Variants of a minibinder against a pyridoxamine 5'-phosphate oxidase domain protein

The target is a pyridoxamine 5'-phosphate oxidase N-terminal domain-containing protein from Actinomycetes.

Target sequence: MLAEDVRVLAAGRTLGIFTTLMPGGQPQTSAVWPHADERHILVGTNDSRQKYRNVARDPRVNILLLDPDNSRRYIEVRGRVVQVVRGEEALALARTTFTKWTGSPQVRQAEGERVLLRVRAEHIHRKE

Starting binder sequence: SVFEDNVKKFIKLIKKLVKILEKLANNEEVKKIKKYLKEAIDAYNKGDLEKAHSAGKDIIDEME

Computed backbone of the complex, before any changes:
Amino acid sequence: MLAEDVRVLAAGRTLGIFTTLMPGGQPQTSAVWPHADERHILVGTNDSRQKYRNVARDPRVNILLLDPDNSRRYIEVRGRVVQVVRGEEALALARTTFTKWTGSPQVRQAEGERVLLRVRAEHIHRKE
Amino acid sequence: SVFEDNVKKFIKLIKKLVKILEKLANNEEVKKIKKYLKEAIDAYNKGDLEKAHSAGKDIIDEME
């Protein structure tokens, strides 16, 4: 079960700083729109992105969840991608993201196929 | 309105994110986000909420 404060923050209007591993282990950091269900942090992307290629090879990730309404609050999650989901579920996540931020479920045409990354949290660090 | 408030909050949040991203990288992704942010801000200041909204969608897509 994902901790409730992590789930609530990730599912809110939250920005994520997502770190993946390049070939050879070099960290690569990018911005993401996080979400969560009861068990996992969810990250939407598409298979044309470097962050996807990185996790397809090496599932270890970090996510820094920023609270946009309180700049002193954030949660760091260390974990791994345990599932890559395609098709309607991935598209539904994209629609949720666009609705959350723009009020419209109309998504842009993705360059690659949309994917949903399920992240298992293995270590959580909270900063207030 | 809710739509106007969402656009304003989104712009504020992306400004903060861009400051962080600039310290981490100066690549094509960051350049595109900054361009779309400028477009969103300019449109918002002119009262063109539909154009600001469209630029916001471009930022969201770039981060996926």

Nothing here is measured experimentally; both the structures and the effects on binding are computational predictions.

1. The first mutation is p.Asp61Leu, in binder helix 3, where the aspartate lies against target Arg108 and hydrogen-bonds through its backbone to Arg49. Computed binding goes up, and this variant becomes the parent sequence. Leucine stays against Arg108 and also reaches target Ala110. A compact nonpolar side chain probably suits the surface formed by the alanine and the arginine's aliphatic stem.

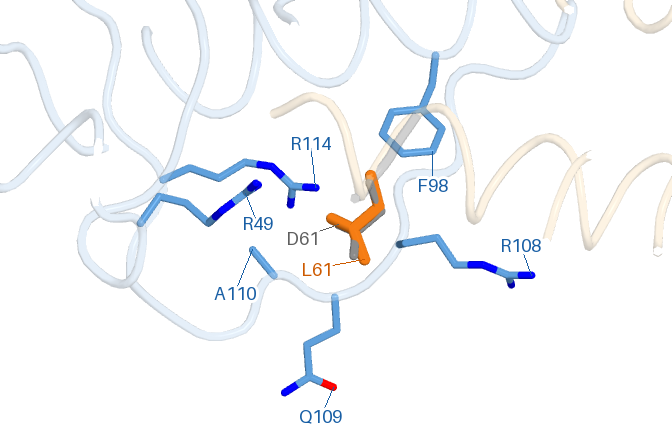
The p.Asp61Leu site, with the old side chain in gray, the new one in orange and target residues, including Arg49, Arg108 and Ala110, in blue. Throughout, dashed lines are the polar contacts of just the one model drawn; a bond that most other predictions lack is treated as absent in the text.

2. In helix 1, p.Leu17Gln replaces a leucine resting on target Leu15. The mutation is predicted to be beneficial and is carried forward. Glutamine lies against target Trp33 and Trp101, while binder Ile20 takes up the contact with Leu15 and binder Ile14 reaches Trp101. An amide may suit these tryptophans, whose rings offer a polar NH as well as a flat face.

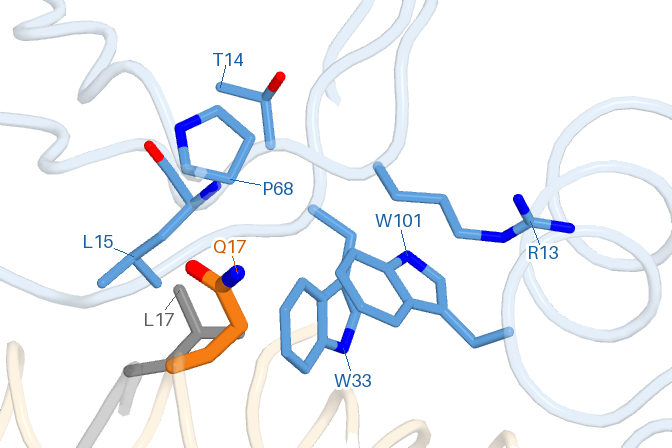
Mutation p.Leu17Gln with target Leu15, Trp33 and Trp101.

3. Binder Lys57, in helix 3, runs along target Phe98 and Arg108 and hydrogen-bonds to the backbone of Gln106. Shortening it with p.Lys57Ser is predicted to weaken binding, so lysine stays. Serine retains only Arg108, and binder His53 loses its hold on target Thr102. Serine is probably too short to provide the lysine's packing or its distant hydrogen bond.

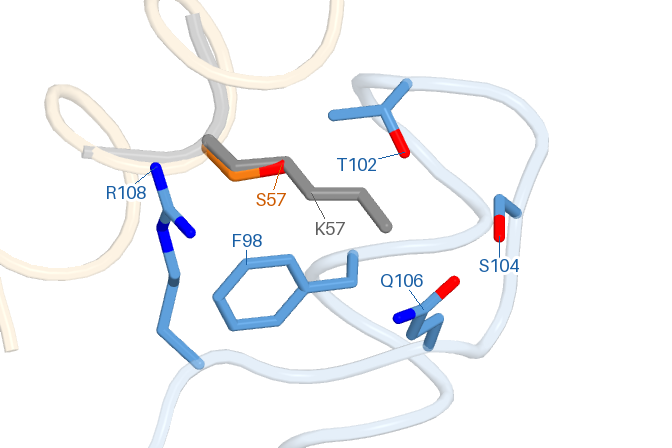
Mutation p.Lys57Ser with target Phe98, Gln106 and Arg108.

4. This round tries p.Lys57His on the same lysine, which spans target Phe98, Arg108 and the Gln106 backbone. Computed binding goes down, and the parent sequence stands. Histidine contacts target Phe98, Thr102 and Arg108 but makes no bond to Gln106. With the packing preserved, the likely cost is the missing hydrogen bond or the lysine's charge.

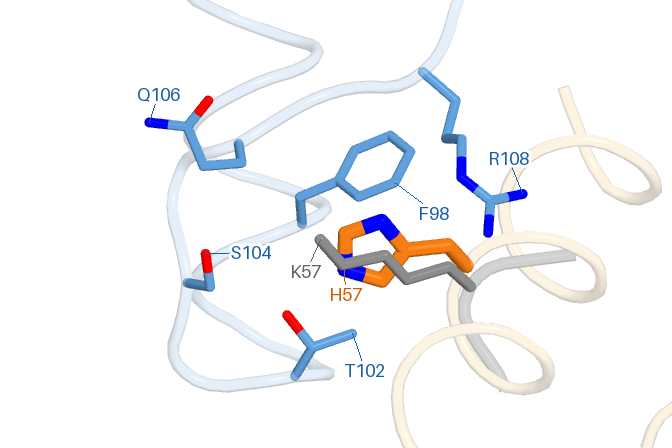
Mutation p.Lys57His beside target Phe98, Thr102, Gln106 and Arg108.

5. The mutation p.Leu21Phe enlarges a helix 1 residue that sits on target Leu15 and Ala31. It is predicted to be deleterious and is dropped. The ring keeps Ala31 but exchanges Leu15 for target Ile17. This aliphatic patch may accommodate a branched leucine more comfortably than a rigid, flat ring.

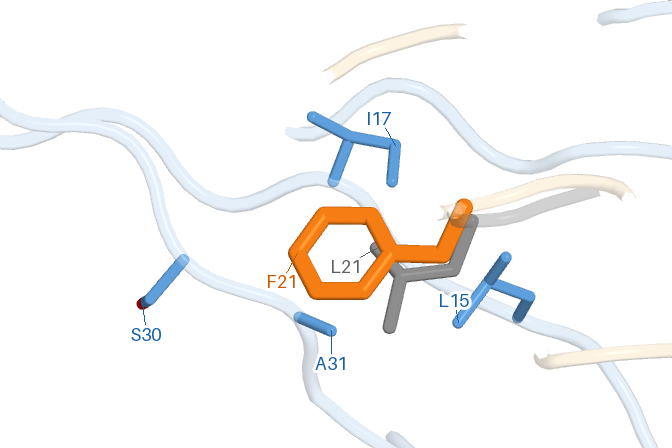
Mutation p.Leu21Phe with target Leu15, Ile17 and Ala31.

6. With p.Lys57Ala, a methyl group replaces the side chain that touches target Phe98 and Arg108 and bonds to the Gln106 backbone. This is predicted to be harmful, and lysine is retained. Alanine still touches Phe98 and Arg108, but the Gln106 bond disappears, as does the bond from binder His53 to target Thr102. Serine, histidine and alanine all forfeit the Gln106 bond, which suggests that lysine's long reach and terminal amine are what matter.

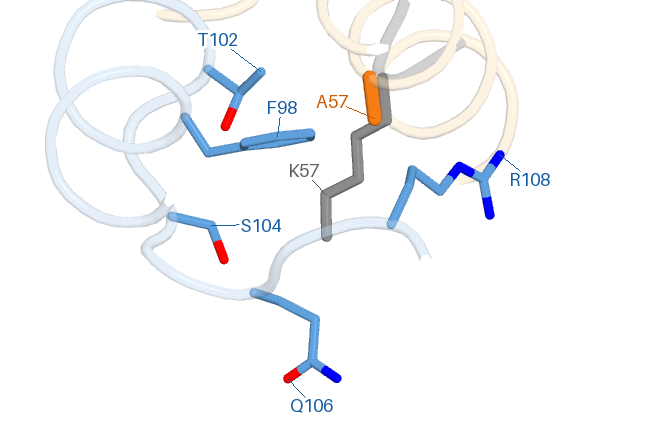
Mutation p.Lys57Ala near target Phe98, Thr102, Gln106 and Arg108.

7. Early in helix 1, p.Asn6Phe replaces an asparagine that only grazes target Thr102 and Gly103. The mutation is predicted to be neutral and is not kept. Phenylalanine settles against both residues and target Trp101, while binder Gln17 loses contact with that tryptophan. The gain in one place may simply offset the loss in another.

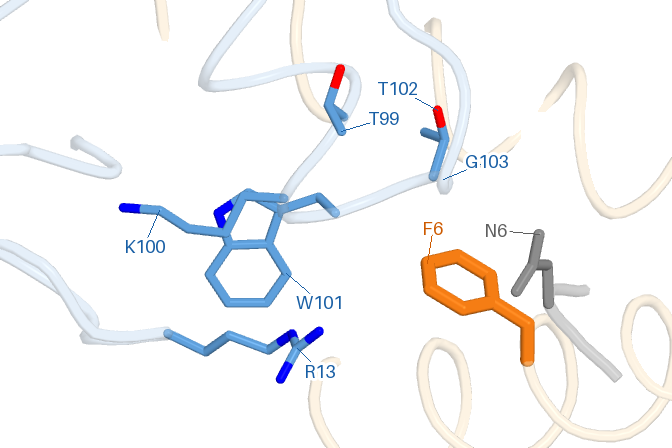
Mutation p.Asn6Phe with target Trp101, Thr102 and Gly103.

8. One helical turn along, p.Phe10Trp enlarges a ring lying against target Trp101 and Thr102. Computed binding is essentially unchanged, so phenylalanine stays. Tryptophan keeps those contacts, adds target Arg13 and Gly103, and hydrogen-bonds to the Thr102 backbone, but binder Leu13 comes away from Trp101. The smaller ring apparently supplies most of what this site can use.

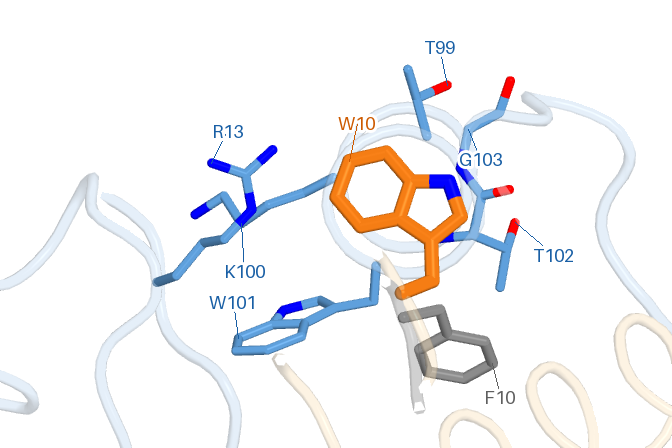
Mutation p.Phe10Trp among target Arg13, Trp101, Thr102 and Gly103.

9. In helix 2, p.Glu29Gln removes the charge from a residue that hydrogen-bonds to the backbone of target Ala31. It is predicted to strengthen binding and joins the parent sequence. Glutamine preserves the bond and also rests against Ala31. A neutral amide is probably easier to bury beside the target backbone than a carboxylate, which holds its water more tightly.

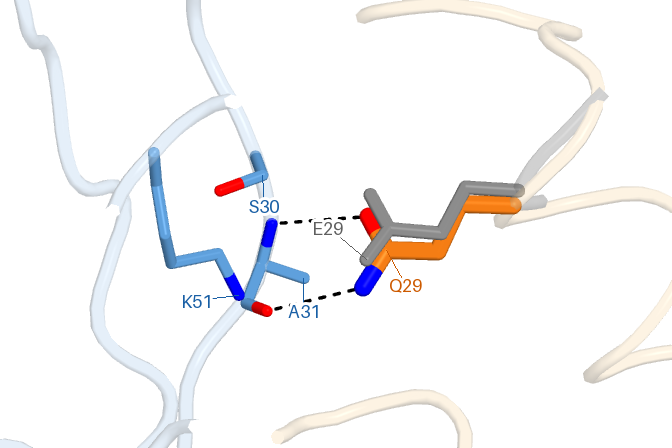
Mutation p.Glu29Gln with target Ser30, Ala31 and Lys51.

10. This round combines p.Lys16Arg, p.Glu62Gln and p.Glu64Ala. Binder Lys16 bonds to the backbone of target Pro68, and binder Glu62 brushes target Arg49. The binder's terminal Glu64 forms a salt bridge with target Arg114 and bonds through its backbone to Arg49 and Lys51. Computed binding goes down sharply, and all three are discarded. Arg16 keeps the Pro68 bond, and the Gln62 backbone bonds to Arg49. Ala64 touches target Thr97 and makes a backbone bond to Arg114, but the glutamate's interactions are gone, and binder His53 lets go of target Thr102. The lost salt bridge is a plausible cause, although no variant isolates it.

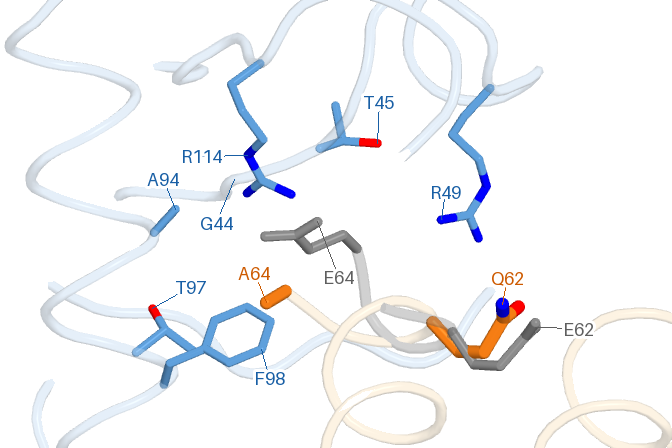
Mutations p.Glu64Ala and p.Glu62Gln with target Arg49, Thr97 and Arg114.

11. Binder Leu61 leans on target Arg108 and bonds through its backbone to Arg49. Enlarging it with p.Leu61Trp is predicted to be deleterious, so leucine remains. The indole spreads over target Asn46, Arg49, Arg108, Ala110 and Glu111. Elsewhere some contacts form, but binder Gln17 leaves target Leu15, binder Leu21 leaves target Ala31, and binder His53 loses its hydrogen bond. The bulky ring may shift the whole binder, costing more than its local packing returns.

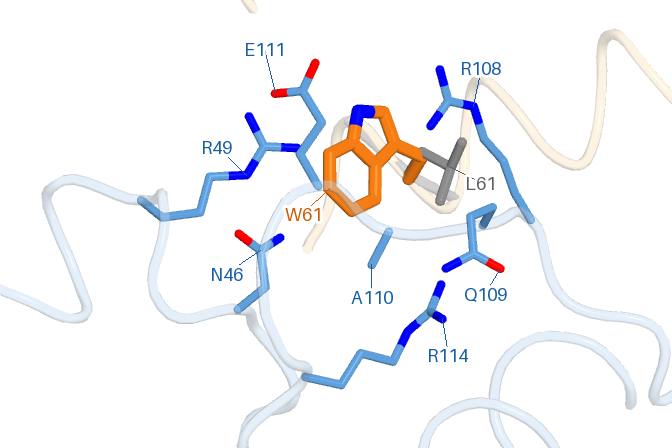
Mutation p.Leu61Trp among target Asn46, Arg49, Arg108, Ala110 and Glu111.

12. Back in helix 1, p.Ile14Met alters a residue that touches target Trp33 and Trp101. It is predicted to be harmless but offers no gain, and the parent sequence is unchanged. Methionine contacts only Trp33, which suggests that the Trp101 contact from this position is dispensable.

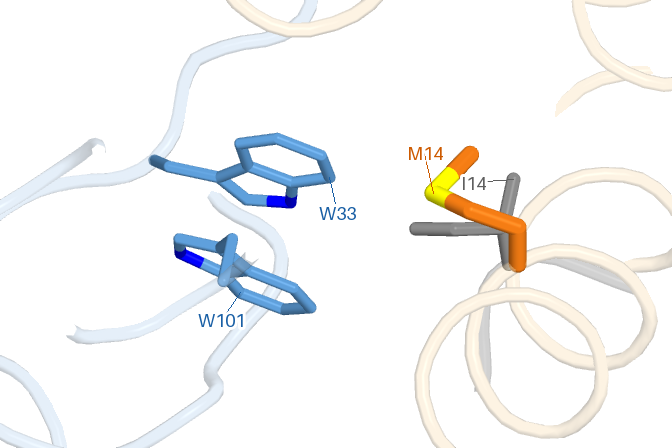
Mutation p.Ile14Met with target Trp33 and Trp101.

13. Here p.Gln17Ile, p.Ile20Tyr and p.Gln29Ile come together. In the parent sequence, Gln17 and Ile20 both touch target Leu15, and Gln17 hydrogen-bonds to target Trp33. Binder Gln29 rests on target Ala31 and bonds to its backbone. The combination is predicted to weaken binding greatly and is set aside. The binder cannot be placed reliably on the target, so there are no new contacts to interpret. Removing the hydrogen-bonding amides or crowding Leu15 with tyrosine could be responsible, but the effects cannot be separated.

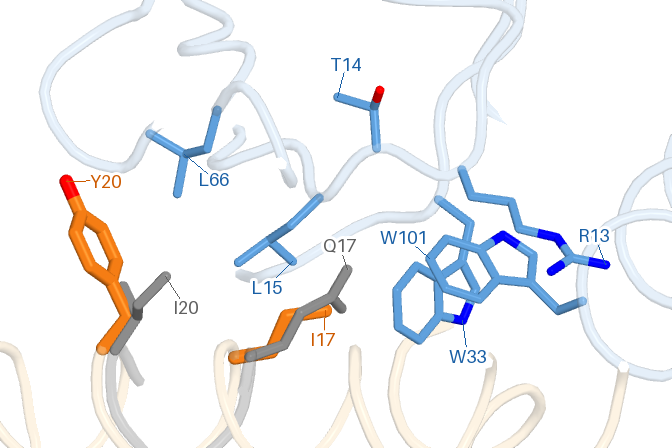
Mutations p.Gln17Ile and p.Ile20Tyr with target Leu15, Trp33, Leu66 and Trp101.

14. This round makes p.Leu13Asp, p.Ala25Met and p.Ile60Val. Leu13, in helix 1, lies against target Arg13 and Trp101; Ala25, in the following loop, has no consistent partner; and Ile60, in helix 3, meets target Trp33, Phe98 and Trp101. Together the mutations are predicted to be helpful, and all enter the parent sequence. Asp13 forms a salt bridge with target Arg13, Met25 reaches target Ile17 and Ser30, and Val60 sits against target Trp33, Thr97 and Phe98. Charge pairing and the added loop packing are both plausible contributors, though no single mutation can be credited.

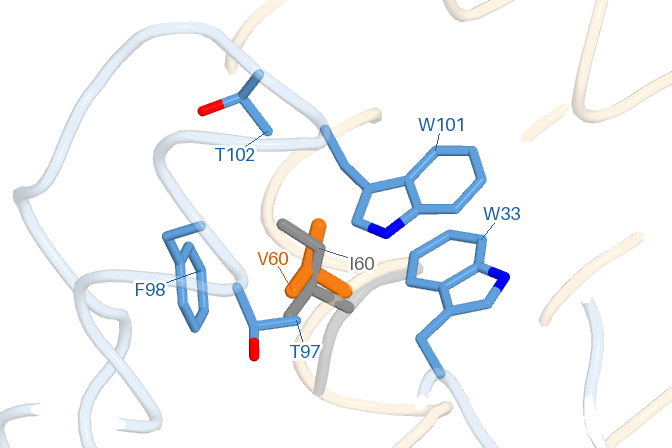
Mutation p.Ile60Val among target Trp33, Thr97, Phe98 and Trp101.

15. At the end of helix 1, p.Leu24Met changes a residue in contact with target Ile17. Computed binding holds level, and leucine is kept. Methionine touches the same isoleucine, and binder Met25 picks up target Thr29. Either nonpolar side chain seems able to cover this spot.

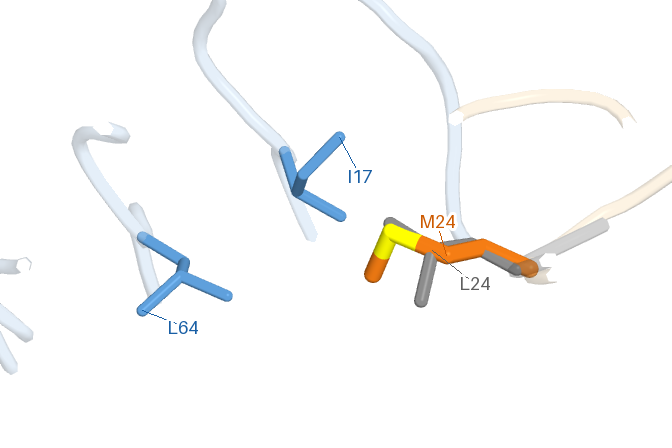
Mutation p.Leu24Met with target Ile17 and Leu64.

16. The next combination is p.Ile14Met, p.Gln17Phe and p.Gly56Leu. Binder Ile14 touches target Trp33 and Trp101, binder Gln17 lies on target Leu15 and Trp33 and bonds to the latter, and binder Gly56 skims target Thr102. The set is predicted to be neutral and is not adopted. Phe17 gives up the hydrogen bond but contacts target Leu15, Trp33, Pro68 and Trp101. Met14 hardly reaches Trp33, Leu56 finds no lasting partner, and binder Val60 loses Trp33. Broader aromatic packing may compensate for these losses, so a polar residue at position 17 is probably not the only workable choice.

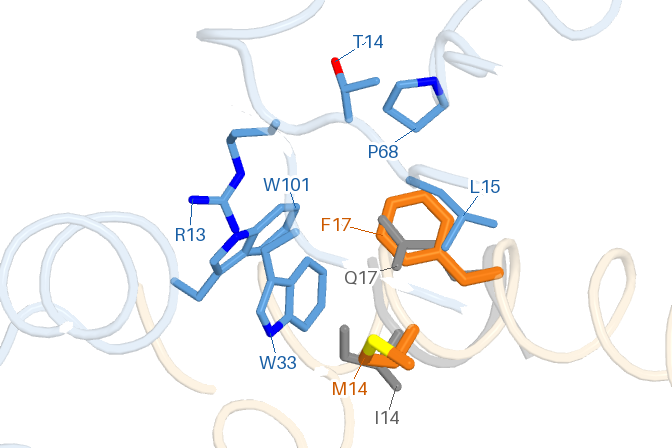
Mutations p.Gln17Phe and p.Ile14Met with target Leu15, Trp33, Pro68 and Trp101.

17. The mutation p.Val60Met lengthens the helix 3 side chain facing target Trp33, Thr97 and Phe98. Computed binding stays about the same, so valine remains. Methionine keeps these partners and extends to target Ala94. Other contacts rearrange: binder Phe10 gains target Thr102, for example, while binder His53 loses its bond to that residue. The gains and losses probably cancel.

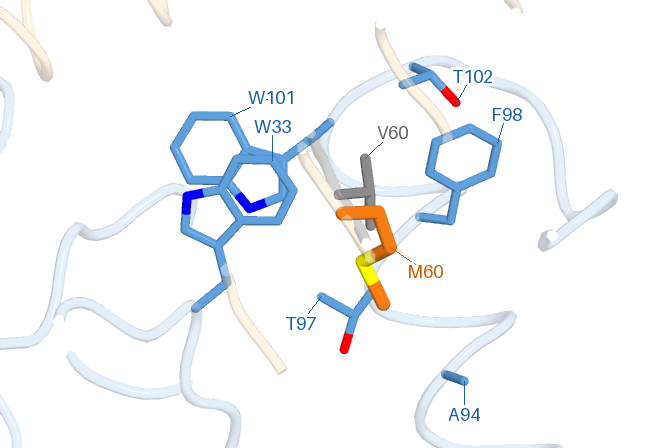
Mutation p.Val60Met among target Trp33, Ala94, Thr97 and Phe98.

18. In helix 1, p.Lys16Ile replaces the lysine that hydrogen-bonds to the backbone of target Pro68. The change is predicted to be harmless, without benefit, and is not carried forward. Isoleucine makes no persistent contact with the target. The lysine's bond therefore seems to be worth little, perhaps because water can satisfy that backbone equally well.

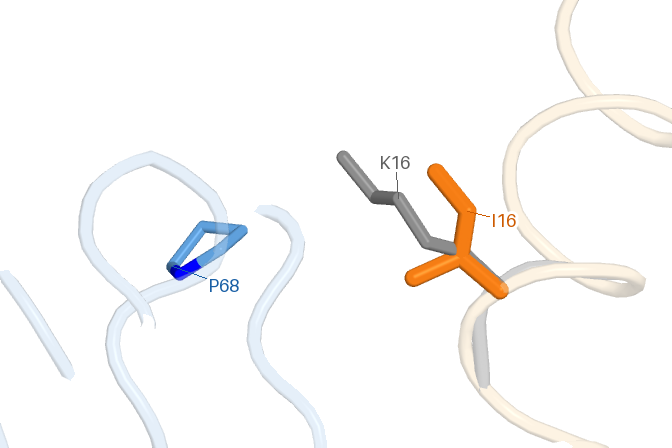
Mutation p.Lys16Ile beside target Pro68.

19. Binder Lys9, in helix 1, lies against target Arg13, bringing positive charges close together. Replacing it through p.Lys9Leu is predicted to be neutral, and the parent sequence stands. Leucine keeps the contact without the like charge, and binder Met25 gains target Thr29. Any repulsion is probably mild, since a flexible lysine can turn its amine toward solvent.

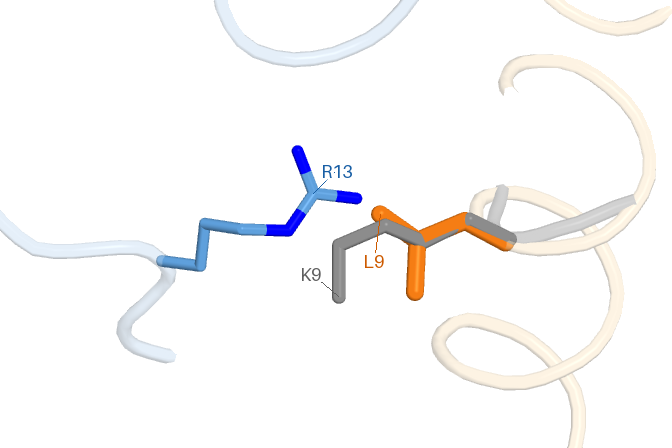
Mutation p.Lys9Leu beside target Arg13.

The best design overall comes from round 14 and carries p.Leu13Asp, p.Leu17Gln, p.Ala25Met, p.Glu29Gln, p.Ile60Val and p.Asp61Leu. Its predicted binding is far better than that of the starting sequence, and its interface is modelled with confidence.

Final binder sequence: SVFEDNVKKFIKDIKKQVKILEKLMNNEQVKKIKKYLKEAIDAYNKGDLEKAHSAGKDIVLEME

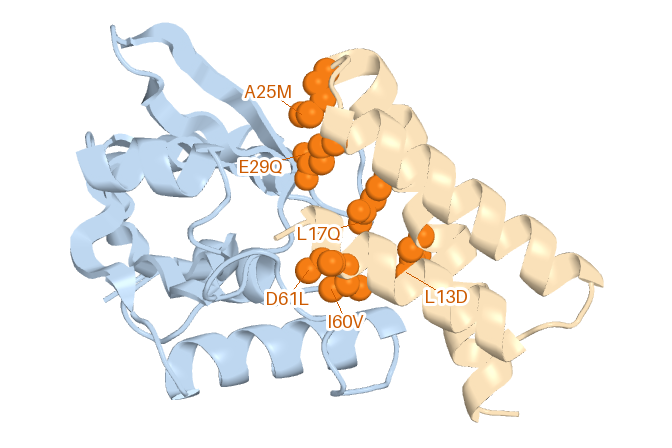
The whole final complex, with the target in pale blue, the binder in pale orange and the side chains that differ from the start as orange spheres.

The predictions favor a binder that covers the target's hydrophobic surface with mostly medium-sized nonpolar side chains. Binder Phe10, Ile14, Ile59, Val60 and Met63 gather around target Trp33, with contacts extending to Phe98 and Trp101. Binder Ile20, Leu21, Leu24 and Met25 cover the patch formed by target Leu15, Ile17 and Ala31. At binder position 61, leucine is preferred to both aspartate and tryptophan. Neutral amides do well within this surface, with binder Gln17 bonding to target Trp33 and binder Gln29 to the backbone of target Ala31.

Around that packing, the favored design pairs binder Asp13, Asp58 and Glu64 with target Arg13, Arg108 and Arg114, respectively, although none of these salt bridges is tested alone. It also keeps a lysine at binder position 57 to reach the backbone of target Gln106. The predictions argue against shortening that lysine, placing phenylalanine at 21 or tryptophan at 61, and making the combined changes that remove Glu64 or both Gln17 and Gln29. Extra bulk at binder positions 6, 10 and 60 is tolerated, but the added contacts bring no computed gain in binding.